Designing a nanobody against an SNase-like nuclease

The target is a nuclease (SNase-like) protein from Alphaproteobacteria: MPAPVASLFAGGEGAAERDALSARFALCHSGGGRNCVVDGDTFWFADDKYRIADIDTPETHPARCAEEAALGDAATERLRTWLNAGAFSLESAGRDTDRYGRNLRIVTRGGTSVGSVLVDEGLARPWEGRRRPWC

The starting nanobody, numbered sequentially along its chain, is: QVQLAESGGGLVQPGGSLRLSCSASGGRGPVLAMGWYRQAPGKQRELVASISLGPTVFTNYADSVKGRFTISRDNVEKRVYLEMNNLKPEDTAVYYCNAFVGLEHYWGQGTQVTVSS

Computed backbone of the complex, before any changes:
């Protein structure tokens, strides 16, 4: 019921991390249920659709080149395994939803975003305000 | 970082065949795709064929080589092959192996293919 509220306590140290969300994630294309990964930057959690706001990855629609196909597959699987590896947090990205109705969030664990993990592993680009071609 | 080792070029007569091989080593992260480009004198480098190394196999061929060239892969060895059949003088070029790793393309040193009567 209550919205996620981060509180700063007067005189205290920084707030502890709030990694409290978890589920078992499947791939959406294999009958994934209410918790599934669509592609490397998009997933369903508890019947809501989320867009990871700090990155861009290829969609898993028909690829136009080998690079797009392989990168899309790798990013999708990596997001799935990362989400399954433990509890996580959904943090505000400023804007709450995009024009398609997806929830825009920064997804974190231990203060580290999954977006930064995918970028560091060469599986995503940082989000630049627009999509760029992968081919 | 990423090292590409090409082999298999040479001189052949029109109608002949060659098989190119390339392996990738080093670098960080998975090799996501590999392929072959070629550059003839005075021309721009062009894609010949590419193949994904993920679970889903995706191949792409230049129109000029469809039906004559076949790309294949060995994911365990991180190796790709280009079978070139029915070679034509227009196929004469330096052929470069390419690997896509970490959102960057890496290039081999190139191997000369010459198709001449």
């Amino acid at each position: 019921m209550p919205a996620p509220v981060a509180s700063l306590f007067a005189g205290g140290e920084g707030a502890a991390e709030r990694d409290a969300l978890s589920a078992r994630f499947a791939l959406c294309h294999s009958g994934g249920g209410r918790n599934c990964v669509v592609d490397g930057d998009t997933f369903w959690f508890a019947d809501d659709k989320y867009r990871i706001a700090d990155i861009d990855t290829p969609e898993t629609h028909p690829a136009r080149c080998a690079e797009e196909a392989a990168l899309g597959d790798a990013a999708t699987e990596r997001l799935r395994t990362w989400l399954n590896a433990g509890a996580f947090s959904l943090e505000s990205a400023g804007r709450d939803t995009d024009r398609y109705g997806r929830n825009l969030r920064i997804v974190t664990r231990g203060g580290t975003s999954v977006g930064s993990v995918l970028v560091d592993e060469g599986l995503a680009r940082p989000w630049e305000g627009r999509r760029r071609p992968w081919c | 970082q990423v090292q590409l080792a090409e082999s298999g070029g040479g001189l052949v007569q029109p109608g002949g065949s060659l098989r190119l091989s390339c392996s990738a080593s080093g670098g960080r992260g998975p090799v996501l795709a590999m392929g072959w480009y070629r550059q003839a004198p005075g021309k721009q480098r062009e894609l010949v064929a590419s193949i994904s190394l993920g679970p889903t196999v995706f191949t792409n061929y230049a129109d000029s080589v469809k039906g004559r060239f076949t790309i294949s892969r060995d994911n365990v060895e991180k190796r790709v092959y280009l079978e070139m059949n029915n070679l034509k003088p227009e196929d004469t070029a330096v052929y470069y192996c390419n690997a896509f790793v970490g959102l960057e393309h890496y290039w081999g040193q190139g191997t000369q293919v010459t198709v001449s009567s």

All structures here are modeled, so read every effect on binding as a prediction rather than a measurement.

What happens when the first trial applies L53V+F100Y to the nanobody? The pair is strongly disfavored by the calculation. In the parent sequence, meaning the best design so far, L53 in the CDR2 loop only grazes target A70, while F100 in CDR3 rests against the target's helical E67 and L71. Afterward, the binder cannot be placed reliably. An added hydroxyl may suit that packing site poorly, but neither swap can be blamed alone.

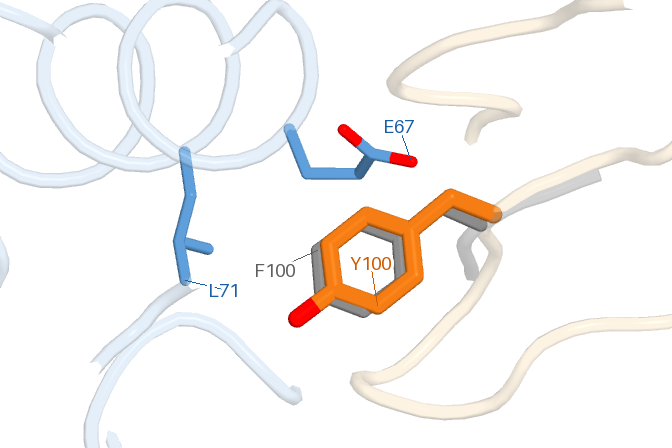
F100Y beside target E67 and L71, with the old side chain in gray, the new one in orange and target residues in blue. Each close-up shows one of several predicted models, with close polar atoms joined by dashes; the text counts only contacts that most of the models share.

How does L32I+G54S fare? The calculation heavily disfavors it, and the modeled binding position becomes uncertain. L32 in CDR1 originally lies against target A70 and L71, and G54 in CDR2 just brushes A70. Moving the branch point of one side chain or adding bulk at the glycine could each disturb the fit.

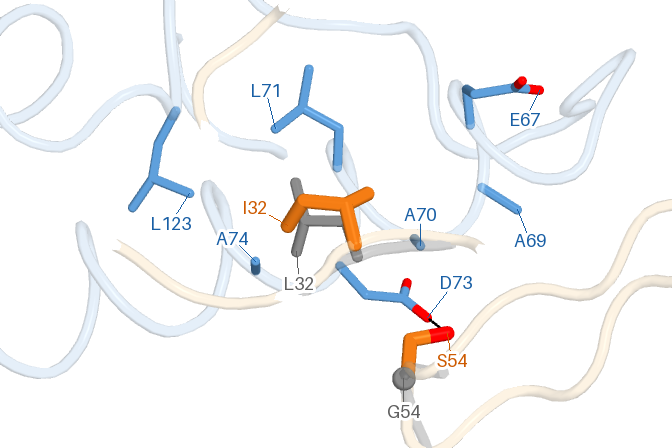
L32I+G54S with target residues including A70, L71 and D73.

What does F58Y do? This swap is favored by the calculation and enters the parent sequence. F58 in CDR2 lies along the target from A63 through A66 and also meets A69. Tyrosine keeps A66 and A69, gives up the others, and both touches and hydrogen-bonds to D73. The ring likely still covers the small alanines while its hydroxyl finds an acidic partner.

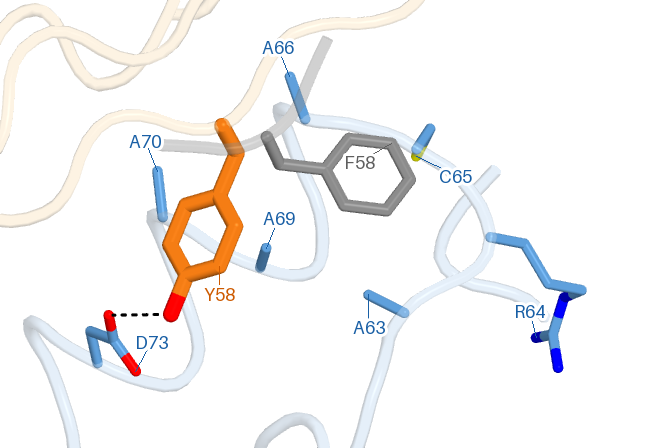
F58Y near target A63 through A66, A69 and D73.

How does the calculation treat L32M+S50G? It disfavors the pair. Binder residue 32 keeps target L71 but trades L123 for A70, and residue 50 in CDR2 loses its faint touch on E67. Elsewhere, binder A33 reaches target A66, and N60 meets C65 and hydrogen-bonds to the A66 backbone. However, binder Y58 lets go of A66, and L103 of W134. The new contacts apparently fail to repay the losses.

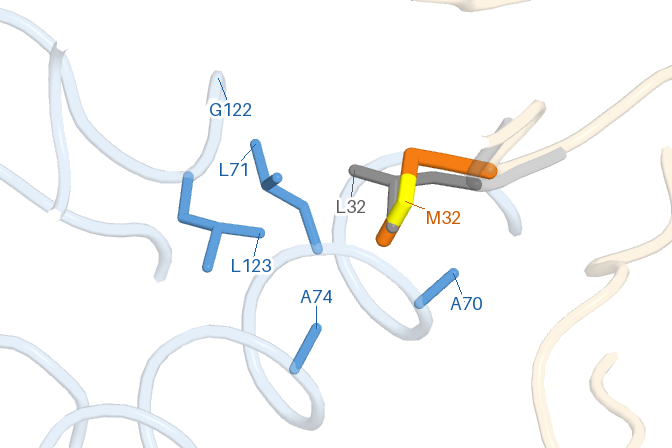
L32M with target A70, L71 and L123.

What follows from F100V? It is sharply disfavored, and the model no longer settles on a trustworthy complex. Valine is hydrophobic but much shorter than phenylalanine, so it probably cannot span target L71 and the carbon stem of E67 as the ring does.

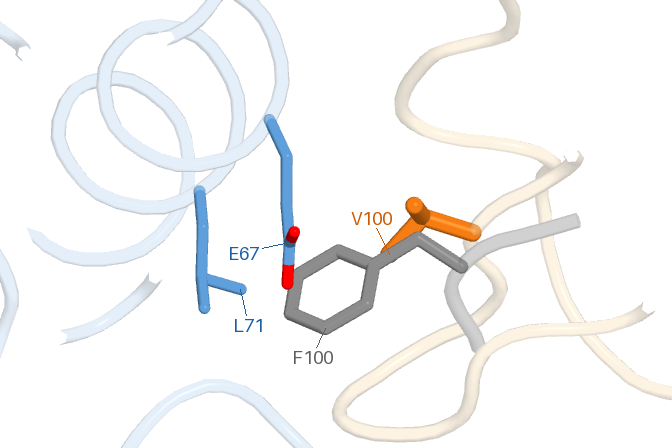
F100V beside target E67 and L71.

Where does I51L+Y58L leave the design? The calculation has no clear preference, so the parent sequence stays. Residue 51 in CDR2 skims target A66 either way. L58 loses A66 and the hydrogen bond to D73 but lies against A63, C65 and A69, while binder L32 gains target A70, and A33 and S52 gain A66. Extra nonpolar packing may compensate for the missing bond.

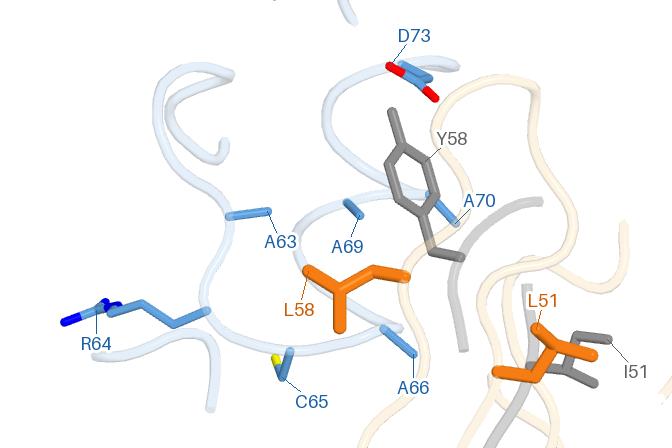
I51L+Y58L with target residues including A63, C65, A66, A69 and D73.

What is the effect of T56N+G102H? The calculation favors the pair, and both swaps are carried forward. In CDR2, T56 now has only a marginal contact with target D73, whereas N56 hydrogen-bonds to it. In CDR3, G102 hardly reaches target G122, whereas H102 sits against E121 and G122 and hydrogen-bonds to the backbone of D120 and G122. Binder L103 loses target W134. Both new side chains can donate hydrogen bonds to exposed oxygens, so either could contribute.

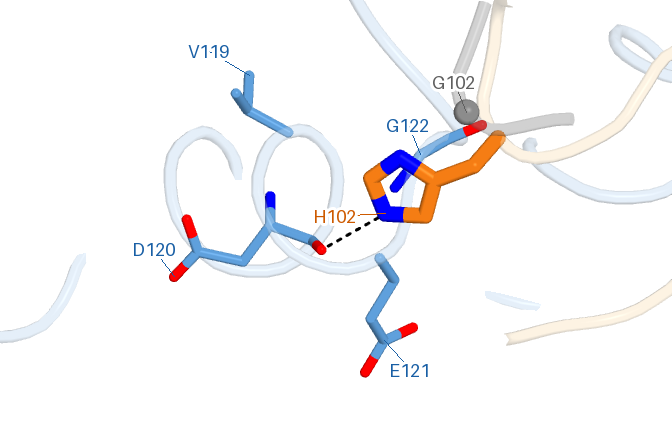
G102H beside target V119, D120, E121 and G122.

How does F100N turn out? It is strongly disfavored by the calculation, which finds no dependable binding arrangement. A small polar amide is presumably a poor substitute for the broad nonpolar face that F100 presents to target E67 and L71.

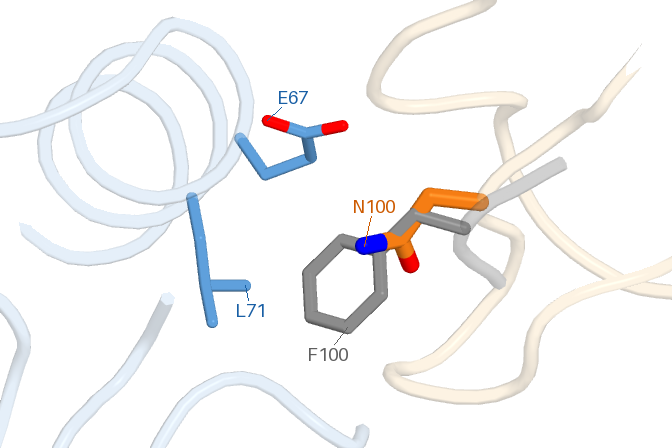
F100N beside target E67 and L71.

What comes of N98S? It is neither favored nor disfavored and is not kept. N98 in CDR3 is only just within reach of target E67, and serine makes no lasting contact, suggesting that this touch contributes little.

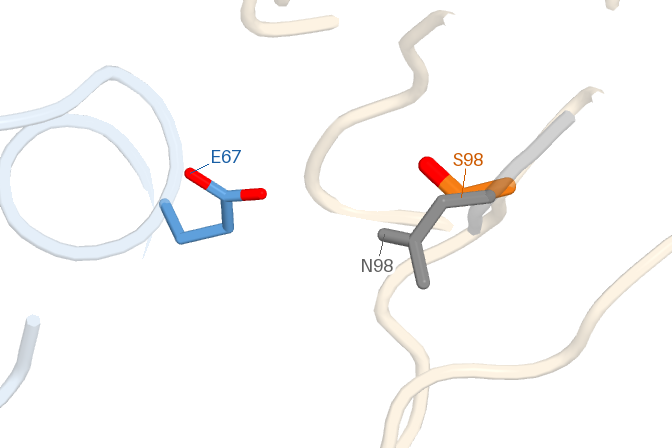
N98S near target E67.

What does the calculation make of Y58V+H102A? It disfavors the pair by a wide margin. V58 keeps only target A69, losing A66 and D73. A102 gives up the histidine's backbone hydrogen bonds and merely grazes G122, and binder N56 loses its bond to D73. Two parts of the interface thin out together, so this trial alone cannot divide the cost.

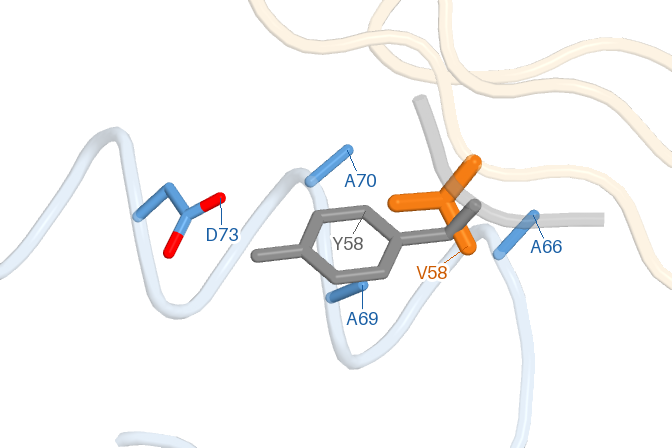
Y58V with target A66, A69 and D73.

How does Y58R compare with the parent sequence? It is heavily disfavored. Arginine keeps target A69 and forms a salt bridge with D73, and binder Y37 gains a hydrogen bond to target E67. Yet residue 58 leaves A66, and N56 again loses D73. Arginine may compete with N56 for the aspartate while covering the nonpolar surface less well.

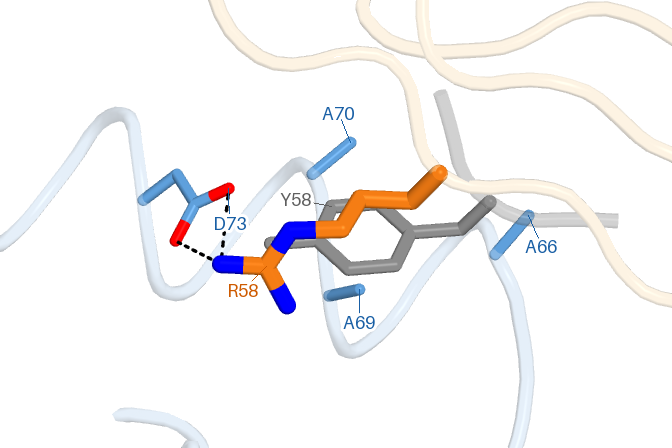
Y58R with target A66, A69 and D73.

What happens with I51V? The calculation is essentially indifferent, and I51 stays. Both side chains make only glancing contact with target A66, so removing one carbon probably changes little at the interface.

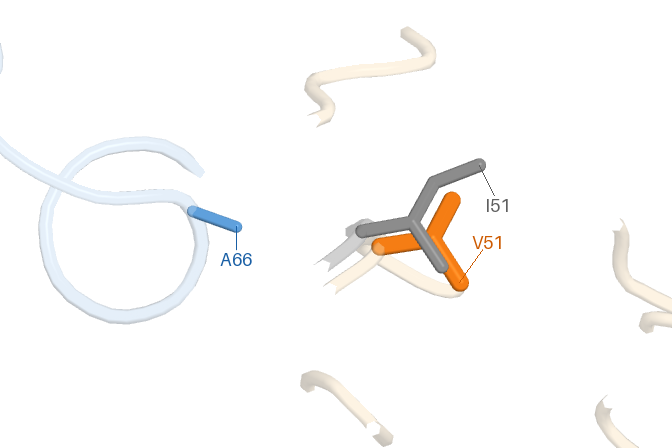
I51V near target A66.

What is the result of F100G? The calculation strongly disfavors it and cannot position the binder with confidence. Glycine leaves no side chain to cover target E67 and L71, and it may also loosen CDR3.

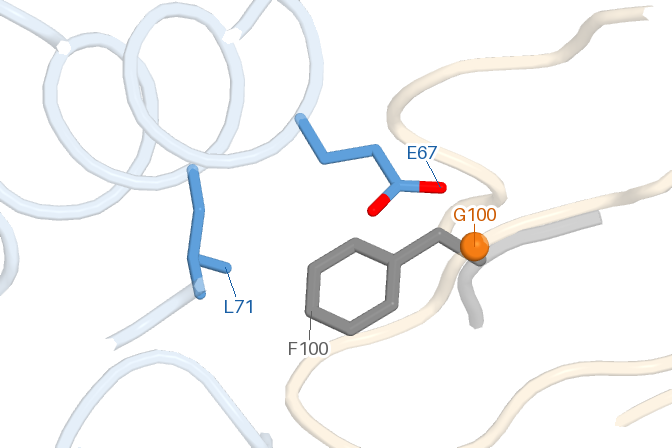
F100G beside target E67 and L71.

How is L103H judged? This swap is disfavored by a large margin. L103 in CDR3 nestles against target L71 and G122, but histidine retains only G122. A flat, polar ring is likely a poorer partner for L71 than another leucine.

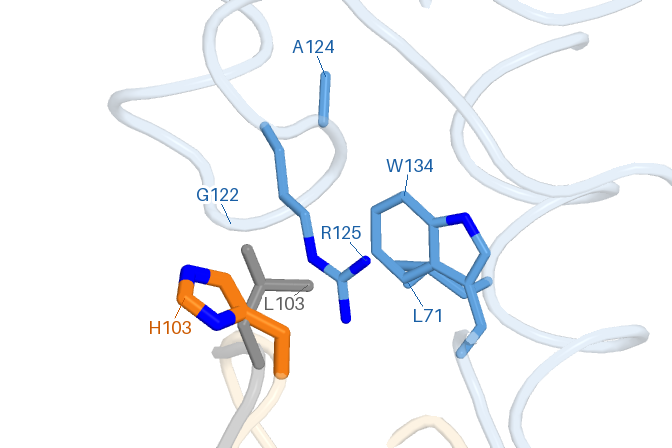
L103H with target L71, G122 and neighboring residues.

What does Y58V do by itself? It is disfavored, though less severely than Y58V+H102A. Valine again holds only target A69, losing A66 and D73, although binder A33 picks up A66. It seems too short to cover the surface that tyrosine or leucine can. The larger penalty with H102A suggests that the histidine makes a contribution of its own.

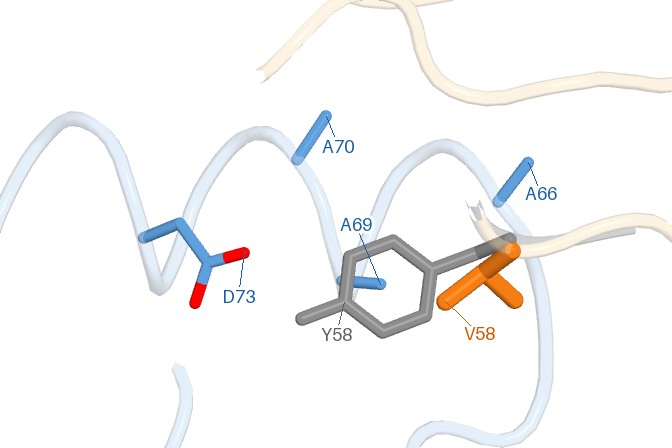
Y58V with target A66, A69 and D73.

Where does L103R lead? The calculation sharply disfavors it. Arginine keeps target G122, reaches W134 and hydrogen-bonds to the backbone of V119 and A124, but it abandons L71. Histidine loses that same contact, which suggests that nonpolar packing against L71 matters more here than added polar bonds.

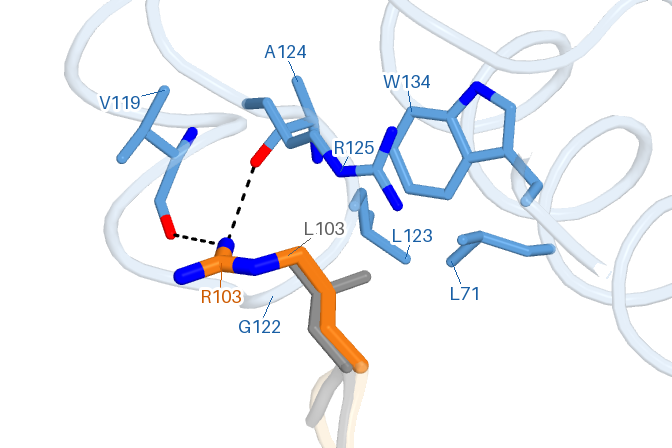
L103R with target L71, V119, G122, A124 and W134.

How does G29F fare? It is favored by the calculation and joins the parent sequence. G29 in CDR1 has no persistent contact with the target, whereas phenylalanine lies against E121. The ring probably covers the glutamate's carbon stem, extending the interface at its edge.

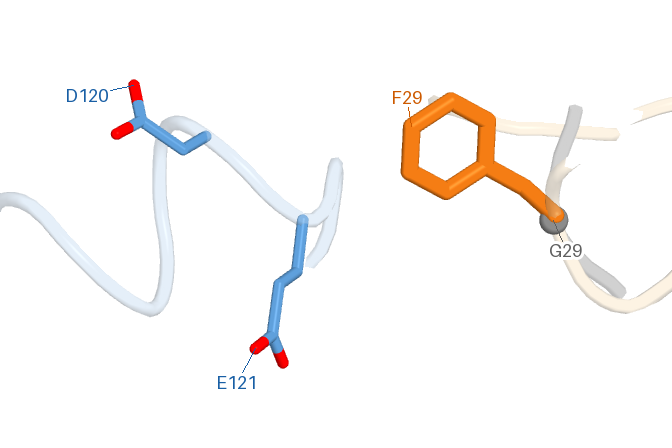
G29F near target D120 and E121.

The best design overall carries G29F+T56N+F58Y+G102H. The calculation strongly favors it over the start and models its interface with confidence. Its sequence is: QVQLAESGGGLVQPGGSLRLSCSASGGRFPVLAMGWYRQAPGKQRELVASISLGPNVYTNYADSVKGRFTISRDNVEKRVYLEMNNLKPEDTAVYYCNAFVHLEHYWGQGTQVTVSS

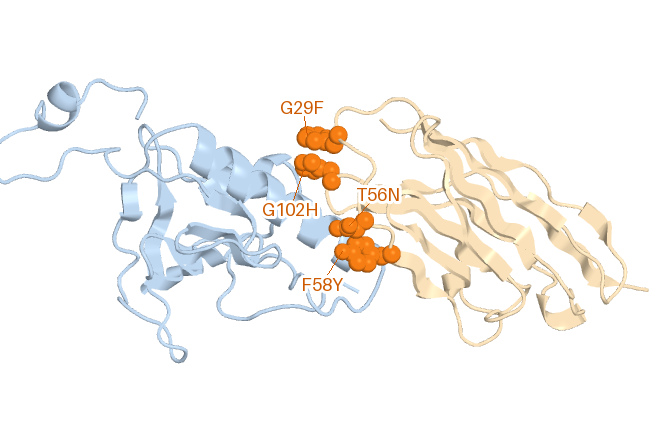
The final complex, with the target in pale blue, the binder in pale orange and side chains that differ from the start as orange spheres.

For this target, the predictions favor a nonpolar core around L71 with hydrogen bonds at its margins. Binder L32, F100 and L103 all meet target L71, and F100 also covers E67. Position 100 does best with phenylalanine, since every design that replaces it loses a reliable fit, and position 103 prefers leucine to histidine or arginine. Leucine also looks safest at 32, although its replacements are tested only in pairs.

Binder position 58 prefers a sizable uncharged side chain over target A69: tyrosine, which also bonds to D73, or perhaps leucine. The calculation also favors N56 donating to target D73 together with H102 bonding to the backbone at D120 and G122, and an aromatic ring at 29 against E121. Binder positions 51 and 98 tolerate the modest swaps tried. The predictions argue against shrinking the side chains at 58 or 100, and against trading nonpolar packing for a salt bridge or extra hydrogen bonds.